Fitting a minibinder to a bacterial plasmid stabilization protein

A protein surface that mixes hydrophobic and charged side chains poses a chemical problem: a binder must cover the greasy parts without stranding charges away from water. The target here, a bacterial plasmid stabilization protein, offered such a site, mostly helical, with phenylalanine, isoleucine and valine lying among lysine, arginine and glutamate.

The target sequence was: MTVQFHPDAELEFKKAIEYYEQQERGLGIKFSGEVKRVLERIRINPTAWTSISKNLRRSLTNRFPYGILYHYSEANNIIYVVAVMHLHKEPKYWRDRME

The starting design, an 83-residue helical minibinder, was: DDDLEEIGEKMLEEVLRIAKEDDDDDDDEEYIEAFKKEAKKVVKEKIKKDGDGKSEKELLEEIRKALLYVLALALIKWLRQQQ

The predicted pose of the binder on its target:
């Protein structure tokens, strides 16, 4: 099963890593590892997390106020990461990424 | 300066230690080795290009930022290759 990132989600991931590393040395590295573990779990069981809408789901990191918003295409066997989102951001700011 | 290269290598070792320590037993050595290889190139290139023109503090911040971007890209690439 292939995992792909929307370009804006990739940018959010990079910026969040930089942000946390600025807060505390090594914290950005730990954030990266937690996102990796979340995505690995999604890959194993892409329907395990609550649907937000049709085929759109969100899985939460454990130690950070971030969620991984993803679209699971069962037909294409693809997990498409729509956002690496801070949970305090405006709801549905990612809607234009769904086109 | 040869001290800048040593400091850059120590920073890479710290990033690797933290990445390995915070991971589960299923850590993929292939992912870590790919990151390590690319990270070494980036550290050497940053020191070569910017070493004489920047303060030590500025150079170290740039190297750390570059290492974190390499880490993120290595992860994204690794996830894309999984089945």

All structures were predicted, and every binding outcome was computed from their interfaces rather than measured. Each trial edited the best design so far, called the parent sequence, and was compared with it.

Trial 1 made Gln82Asp + Gln83Tyr in the binder's tail. Gln82 had rested against target Arg43, while the backbone of Gln83 hydrogen-bonded to target Met1 and Arg43. Computed binding was essentially unchanged. Asp82 now bonded to the Met1 backbone and touched target Thr2, and Tyr83 lay against Arg43, suggesting an even exchange of contacts. The edits were not kept.

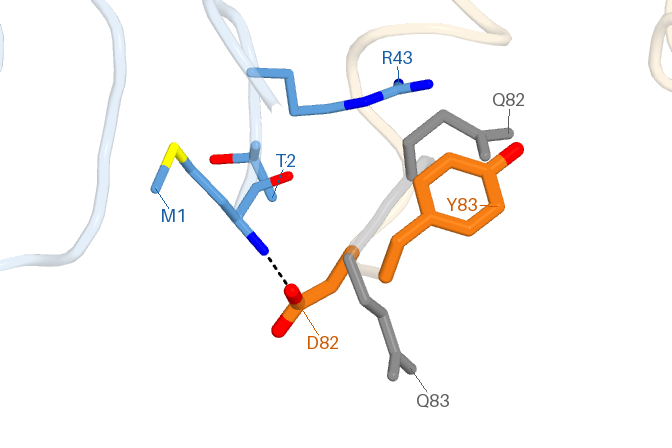
Gln82Asp + Gln83Tyr, with old side chains in gray, new ones in orange, and target Met1, Thr2 and Arg43 in blue. Here and below, any dashes link polar atoms that lie close in one sampled model; the text counts only contacts that most of the models share.

Trial 2, Glu45Lys, reversed a charge in the binder's second helix, at a position with no lasting target contact. Predicted binding stayed level, and the parent sequence stood. Lys45 found no partner either, which probably explains the indifference.

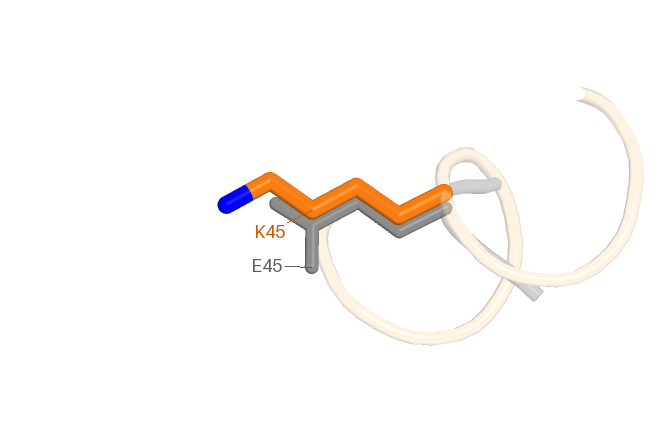
Glu45Lys, with no target residue near enough to draw.

Trial 3 placed Arg64Asp + Ile76Tyr in the third helix. Arg64 had formed a salt bridge with target Glu21 beside Arg25, and Ile76 had nestled against target Phe5, Glu10 and Phe13. The pair was predicted to weaken binding greatly, and the binder could no longer be placed reliably. Aspartate might repel Glu21 and tyrosine might crowd the phenylalanines, but the effects could not be separated.

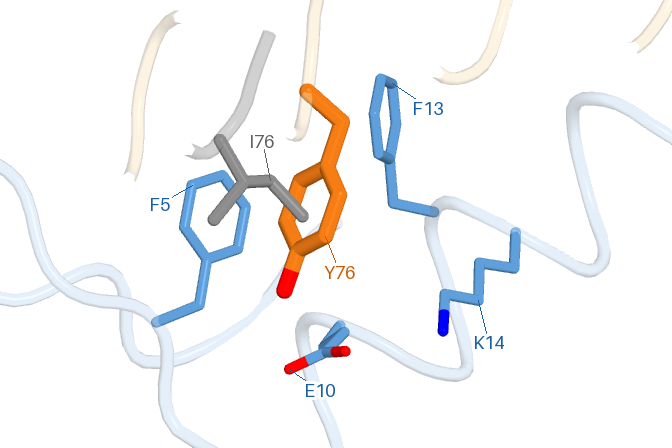
Ile76Tyr beside target Phe5, Glu10, Phe13 and Lys14.

Trial 4, Asp23Glu, lengthened a loop residue that formed a salt bridge with target Lys36. Computed binding hardly moved, so Asp23 stayed. Glutamate made the same bridge, and its extra reach apparently added nothing.

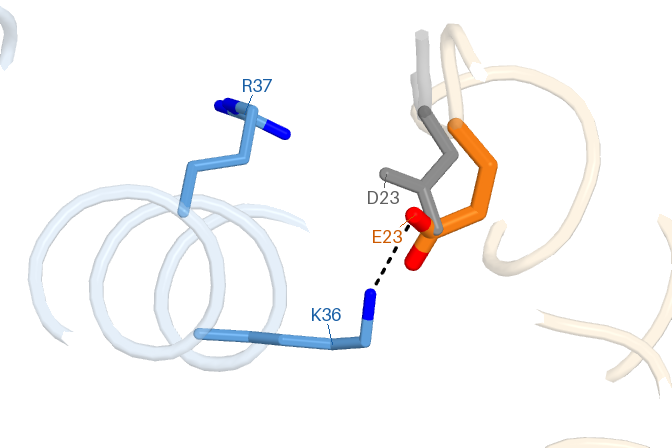
Asp23Glu near target Lys36 and Arg37.

Trial 5 combined Asp23Glu + Arg64Lys, preserving the charges that faced target Lys36 and Glu21, respectively. No real change in binding was predicted, and neither edit was kept. Lys64 still paired with Glu21 and no longer lay against the like-charged target Arg25. Glu23 lost steady contact this time, suggesting that the loop's salt bridge contributed little.

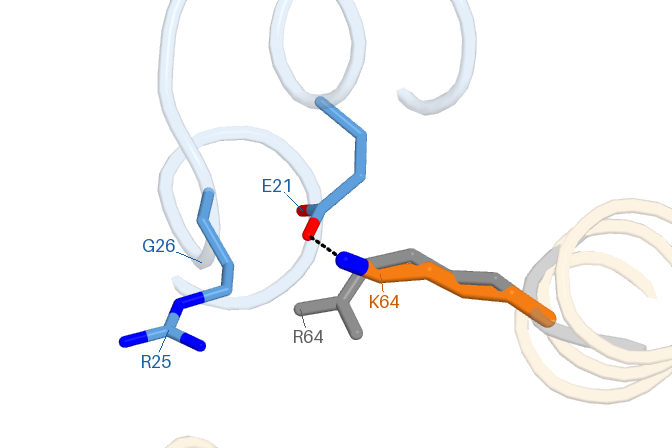
Arg64Lys with target Glu21, Arg25 and Gly26.

Trial 6, Leu75Glu, replaced a third-helix leucine that lay against target Phe13 and Lys36. Computed binding went down sharply, leaving no dependable model of the new contacts. A nearby lysine can make an acid look attractive, but much of lysine's side chain is hydrocarbon. Setting a carboxylate between that stalk and an aromatic ring probably cost too much hydration.

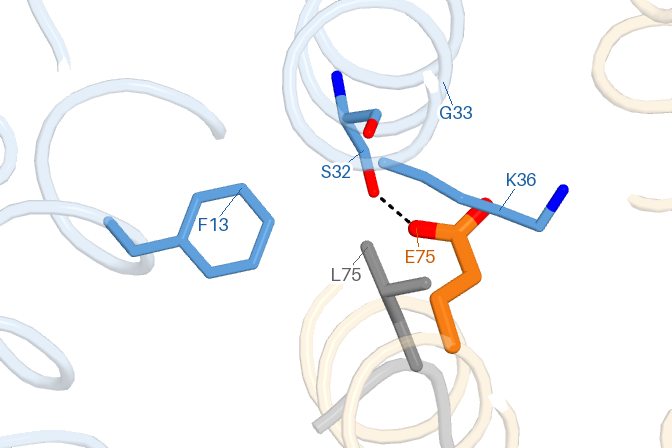
Leu75Glu among target Phe13, Ser32, Gly33 and Lys36.

Trial 7 made Asp22Trp + Arg80Leu. In the first helix, Asp22 had touched target Lys30, formed salt bridges with Arg37 and Arg63, and hydrogen-bonded to Arg37 through its backbone. Arg80 had only grazed target Thr2 and Val3. Predicted binding became far weaker, and the binder's position was uncertain. The bulky tryptophan may not have fitted, although a cost from Leu80 could not be excluded.

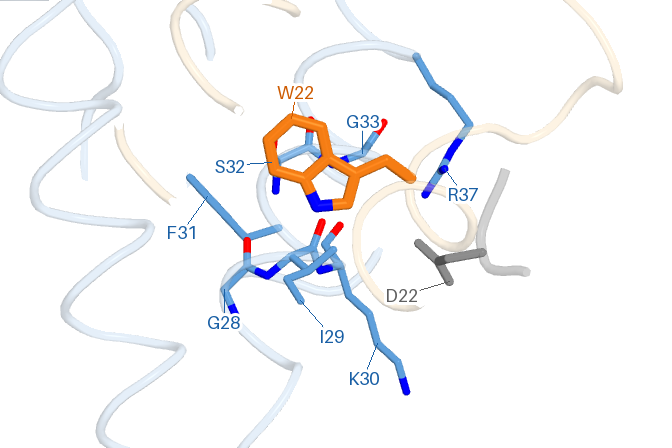
Asp22Trp laid onto the parent sequence's pose, near target Ile29, Lys30, Gly33 and Arg37.

Trial 8, Ile76Asn, changed only the residue that met target Phe5, Glu10 and Phe13. It was predicted to weaken binding severely, and no trustworthy arrangement emerged. Asparagine's amide needs hydrogen-bond partners that phenyl rings supply poorly. Together with the earlier tyrosine variant, this suggested a preference for a medium-sized hydrophobic side chain.

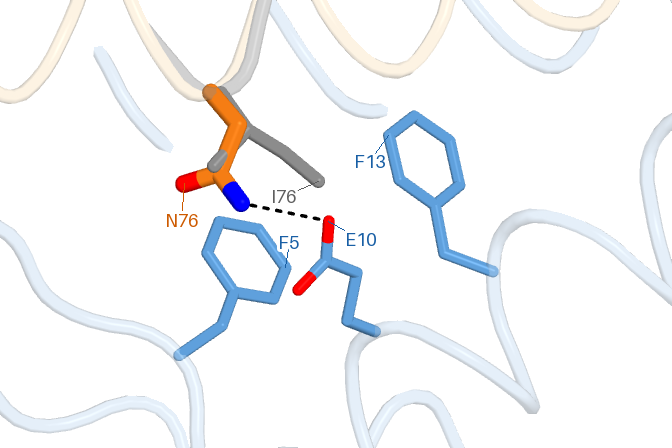
Ile76Asn facing target Phe5, Glu10 and Phe13.

Trial 9 introduced Leu73Tyr + Leu79Asn. Leu73 had brushed target Glu10, and Leu79 had sat against target Val3 and Leu39. Computed binding held steady, and both leucines stayed. Tyr73 made no lasting contact, whereas Asn79 kept its neighbors and formed a hydrogen bond between its backbone and that of Val3. Binder Arg80 gained a salt bridge to target Glu10, while Asp22 lost its backbone bond to target Arg37. These shifts may have balanced out.

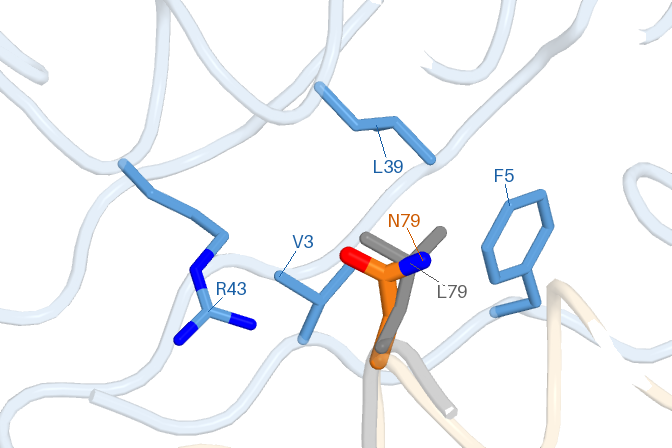
Leu79Asn with target Val3, Phe5, Leu39 and Arg43.

Trial 10, Arg64Asn + Leu75Gln, put amides in place of the arginine paired with target Glu21 and the leucine against target Phe13 and Lys36. Computed binding went down. Asn64 scarcely reached Glu21, and Gln75 kept Lys36 and hydrogen-bonded to target Ser32 but left Phe13. Binder Tyr31, Ile76 and Gln83 also lost contacts. The new hydrogen bond apparently could not repay the lost salt bridge and nonpolar contact.

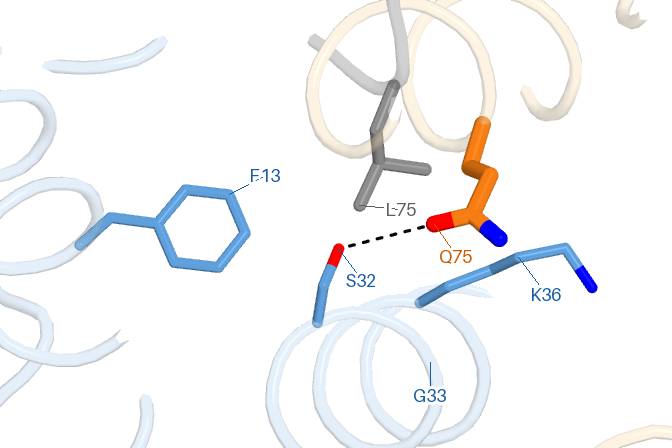
Leu75Gln beside target Phe13, Ser32, Gly33 and Lys36.

Trial 11 made Tyr69Lys + Trp78Asp in the third helix. Tyr69 had leaned on target Lys14 and hydrogen-bonded to Glu18, while Trp78 covered target Lys36 and Glu40. Predicted binding was about the same, and the parent sequence remained. Lys69 had no steady partner and Asp78 only skimmed Lys36, so neither ring seemed essential. New hydrogen bonds from binder Leu79 and Gln82 to target Arg43 may have compensated.

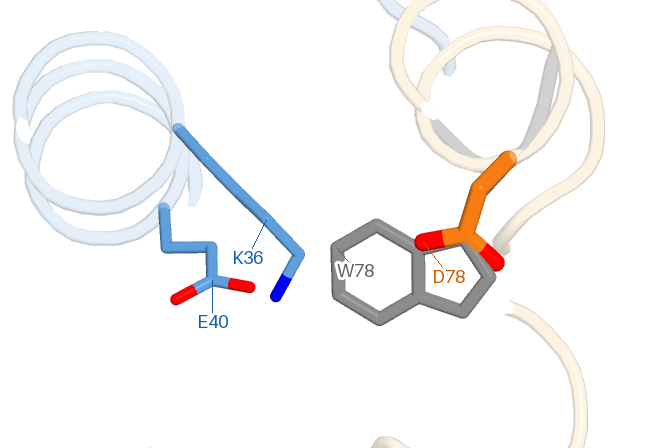
Trp78Asp near target Lys36 and Glu40.

Trial 12, Leu75Ala, shortened the side chain that touched target Phe13 and Lys36. The edit was predicted to weaken binding. Ala75 still met Lys36 but fell short of Phe13, and the binder also lost the Asp23 salt bridge and the Gln83 bond to target Met1. Because alanine adds no polarity, the result suggested that this position needed enough hydrocarbon to reach the ring.

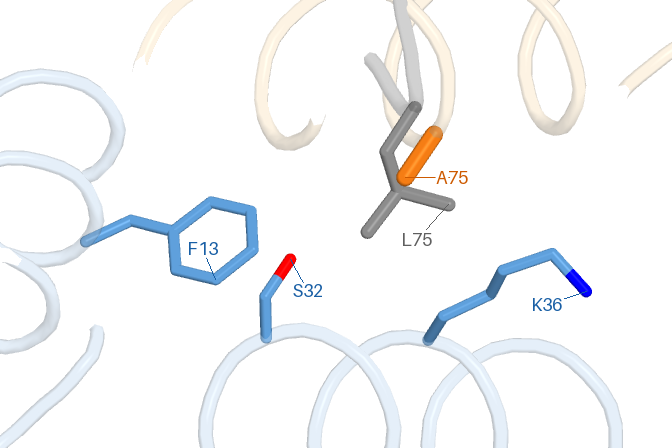
Leu75Ala with target Phe13, Ser32 and Lys36.

Trial 13, Asp22Gln, neutralized the residue that touched target Lys30 and paired with Arg37 and Arg63. Computed binding went up, and the edit entered the parent sequence. Gln22 gave up the salt bridges, kept the Lys30 contact and the backbone bond to Arg37, and settled against target Gly33. Exposed salt bridges often yield little because water competes for both charges, so a closer fit over the glycine may have been worth more.

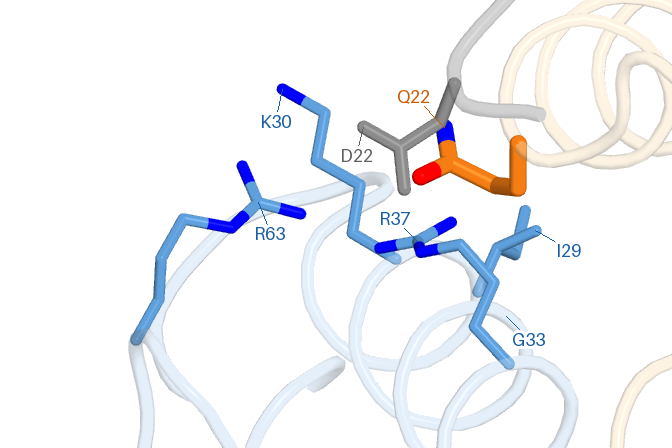
Asp22Gln among target Ile29, Lys30, Gly33, Arg37 and Arg63.

Trial 14, Val15Ala, trimmed a first-helix residue in contact with target Ile29. Predicted binding fell steeply, and the complex could not be modelled with confidence. Valine's methyl groups may have been needed to cover Ile29, to brace the binder's own helices, or both.

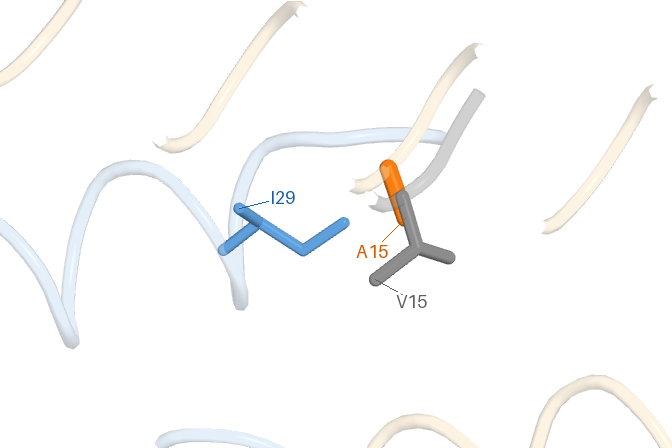
Val15Ala opposite target Ile29.

Trial 15 made Gln22Phe + Ala72Ile. Gln22 had contacted target Lys30, Gly33 and Arg37, and Ala72 had sat against target Phe13. The edits were predicted to weaken binding greatly, with no reliable placement of the binder. Either larger side chain could have held the helices apart. Crowding at position 22 would fit the earlier tryptophan result, but neither aromatic residue was tested alone.

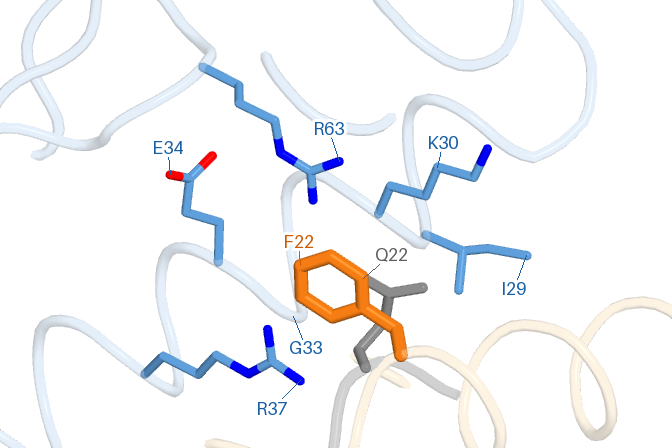
Gln22Phe near target Lys30, Gly33, Glu34 and Arg37.

Trial 16 introduced Leu71Phe + Gln82Met. Leu71 had made glancing contact with target Ile29 and Ser32, and Gln82 had rested on target Arg43. Computed binding dropped a long way. Phe71 pressed against Ile29 and Met82 stayed on Arg43, but despite gains elsewhere, binder Ala72 lost contact with target Phe13, Arg64 eased off target Glu21, and Leu79 lost a backbone bond to target Val3. The new ring may have shifted the third helix, though its effect was not isolated.

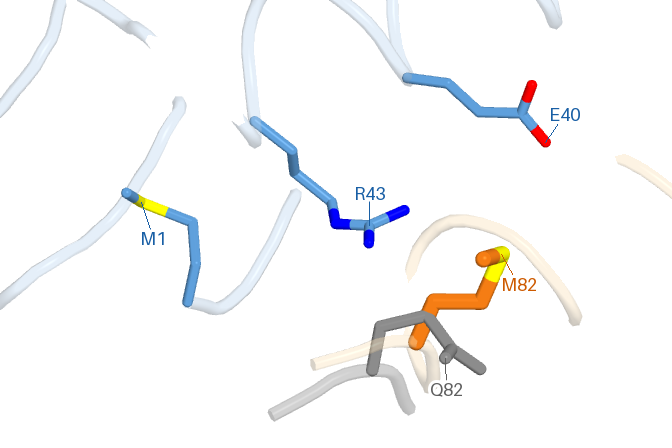
Gln82Met with target Met1, Glu40 and Arg43.

Trial 17 made Trp78Tyr + Arg80Ala. Trp78 had covered target Lys36 and Glu40, while Arg80 lay at the fringe of target Thr2 and Val3. The pair was predicted to strengthen binding, and both edits were carried forward. Tyr78 kept the Lys36 contact, Ala80 remained peripheral, and Gln83 replaced Gln82 against target Arg43. Binder Asp23 no longer sat close to target Glu40, perhaps easing repulsion, but the contacts did not clearly explain the gain.

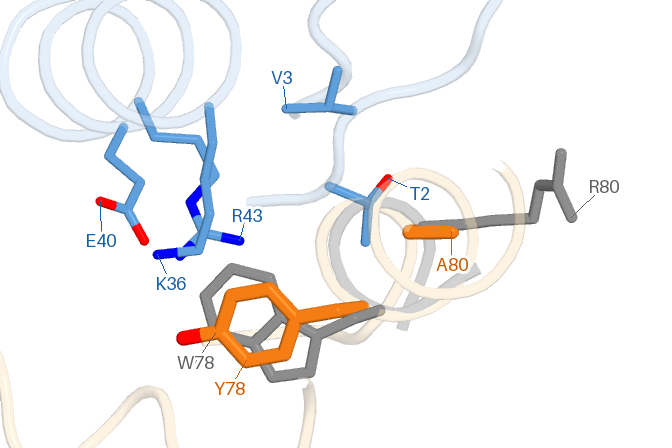
Trp78Tyr + Arg80Ala with target Thr2, Val3, Lys36, Glu40 and Arg43.

Trial 18 combined Tyr69Ser + Leu75Ile. Tyr69 had leaned on target Lys14, and Leu75 on target Phe13 and Lys36. Computed binding rose, and both edits joined the parent sequence. Ser69 hardly reached Lys14, while Ile75 kept leucine's partners and added target Ser32. Binder Tyr78 gained a hydrogen bond to target Glu40, as did the Leu79 backbone to target Arg43, although Asp23 was again near Glu40. Isoleucine's branching may have improved the nonpolar fit, but the credit belonged to the pair.

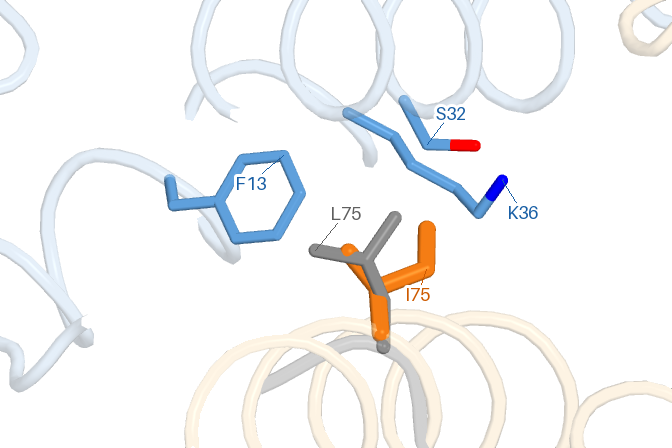
Leu75Ile against target Phe13, Ser32 and Lys36.

Trial 19, Leu73Ser, changed a residue that by then lay against target Lys14. Predicted binding was little different, and leucine was retained. Ser73 hydrogen-bonded to the same lysine, apparently an even trade for the nonpolar contact.

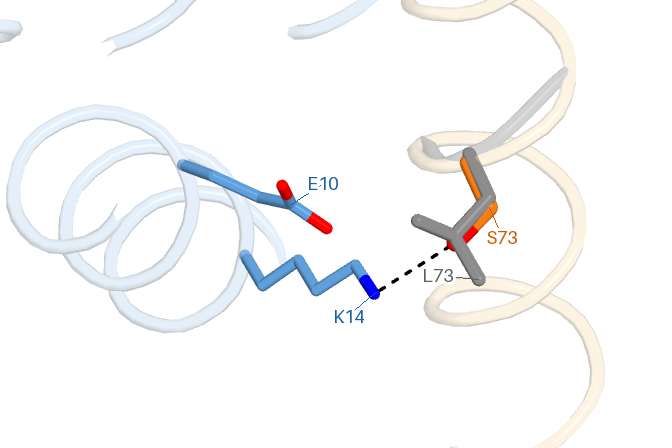
Leu73Ser near target Glu10 and Lys14.

The best design came from trial 18 and carried Asp22Gln + Tyr69Ser + Leu75Ile + Trp78Tyr + Arg80Ala. It was predicted to bind far more strongly than the starting design, with a confidently modelled interface.

Its sequence was: DDDLEEIGEKMLEEVLRIAKEQDDDDDDEEYIEAFKKEAKKVVKEKIKKDGDGKSEKELLEEIRKALLSVLALAIIKYLAQQQ

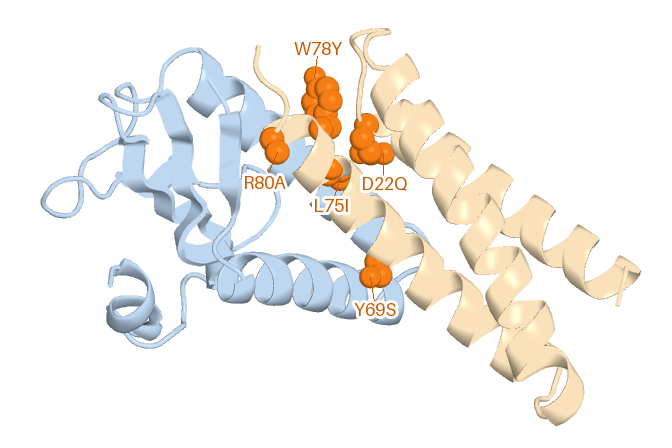
The whole final complex, with the target in pale blue, the binder in pale orange, and side chains that differ from the start as orange spheres.

The predictions favored a binder that covered target Phe5, Phe13 and Ile29 with closely fitting aliphatic side chains. Single edits pointed to binder positions 15, 75 and 76 as carrying the interface, with valine at 15, leucine or isoleucine at 75, and isoleucine at 76. Leu68, Leu71 and Ala72 completed that face, although Leu68 was never varied and the others were changed only in pairs. Around it, the predictions favored glutamine at 22 over target Gly33, accepted arginine or lysine at 64 opposite target Glu21, and favored Ser69, Tyr78 and Ala80 within paired edits. Positions 23, 73 and 79 and the tail tolerated some variation.

The predictions argued against shrinking positions 15 or 75 and against putting charged or polar groups at 75 or 76, beside the target's phenylalanines. Less certainly, because those edits came in pairs, they also disfavored aromatic rings at 22, 71 or 76, extra bulk at 72, and loss of the positive charge at 64.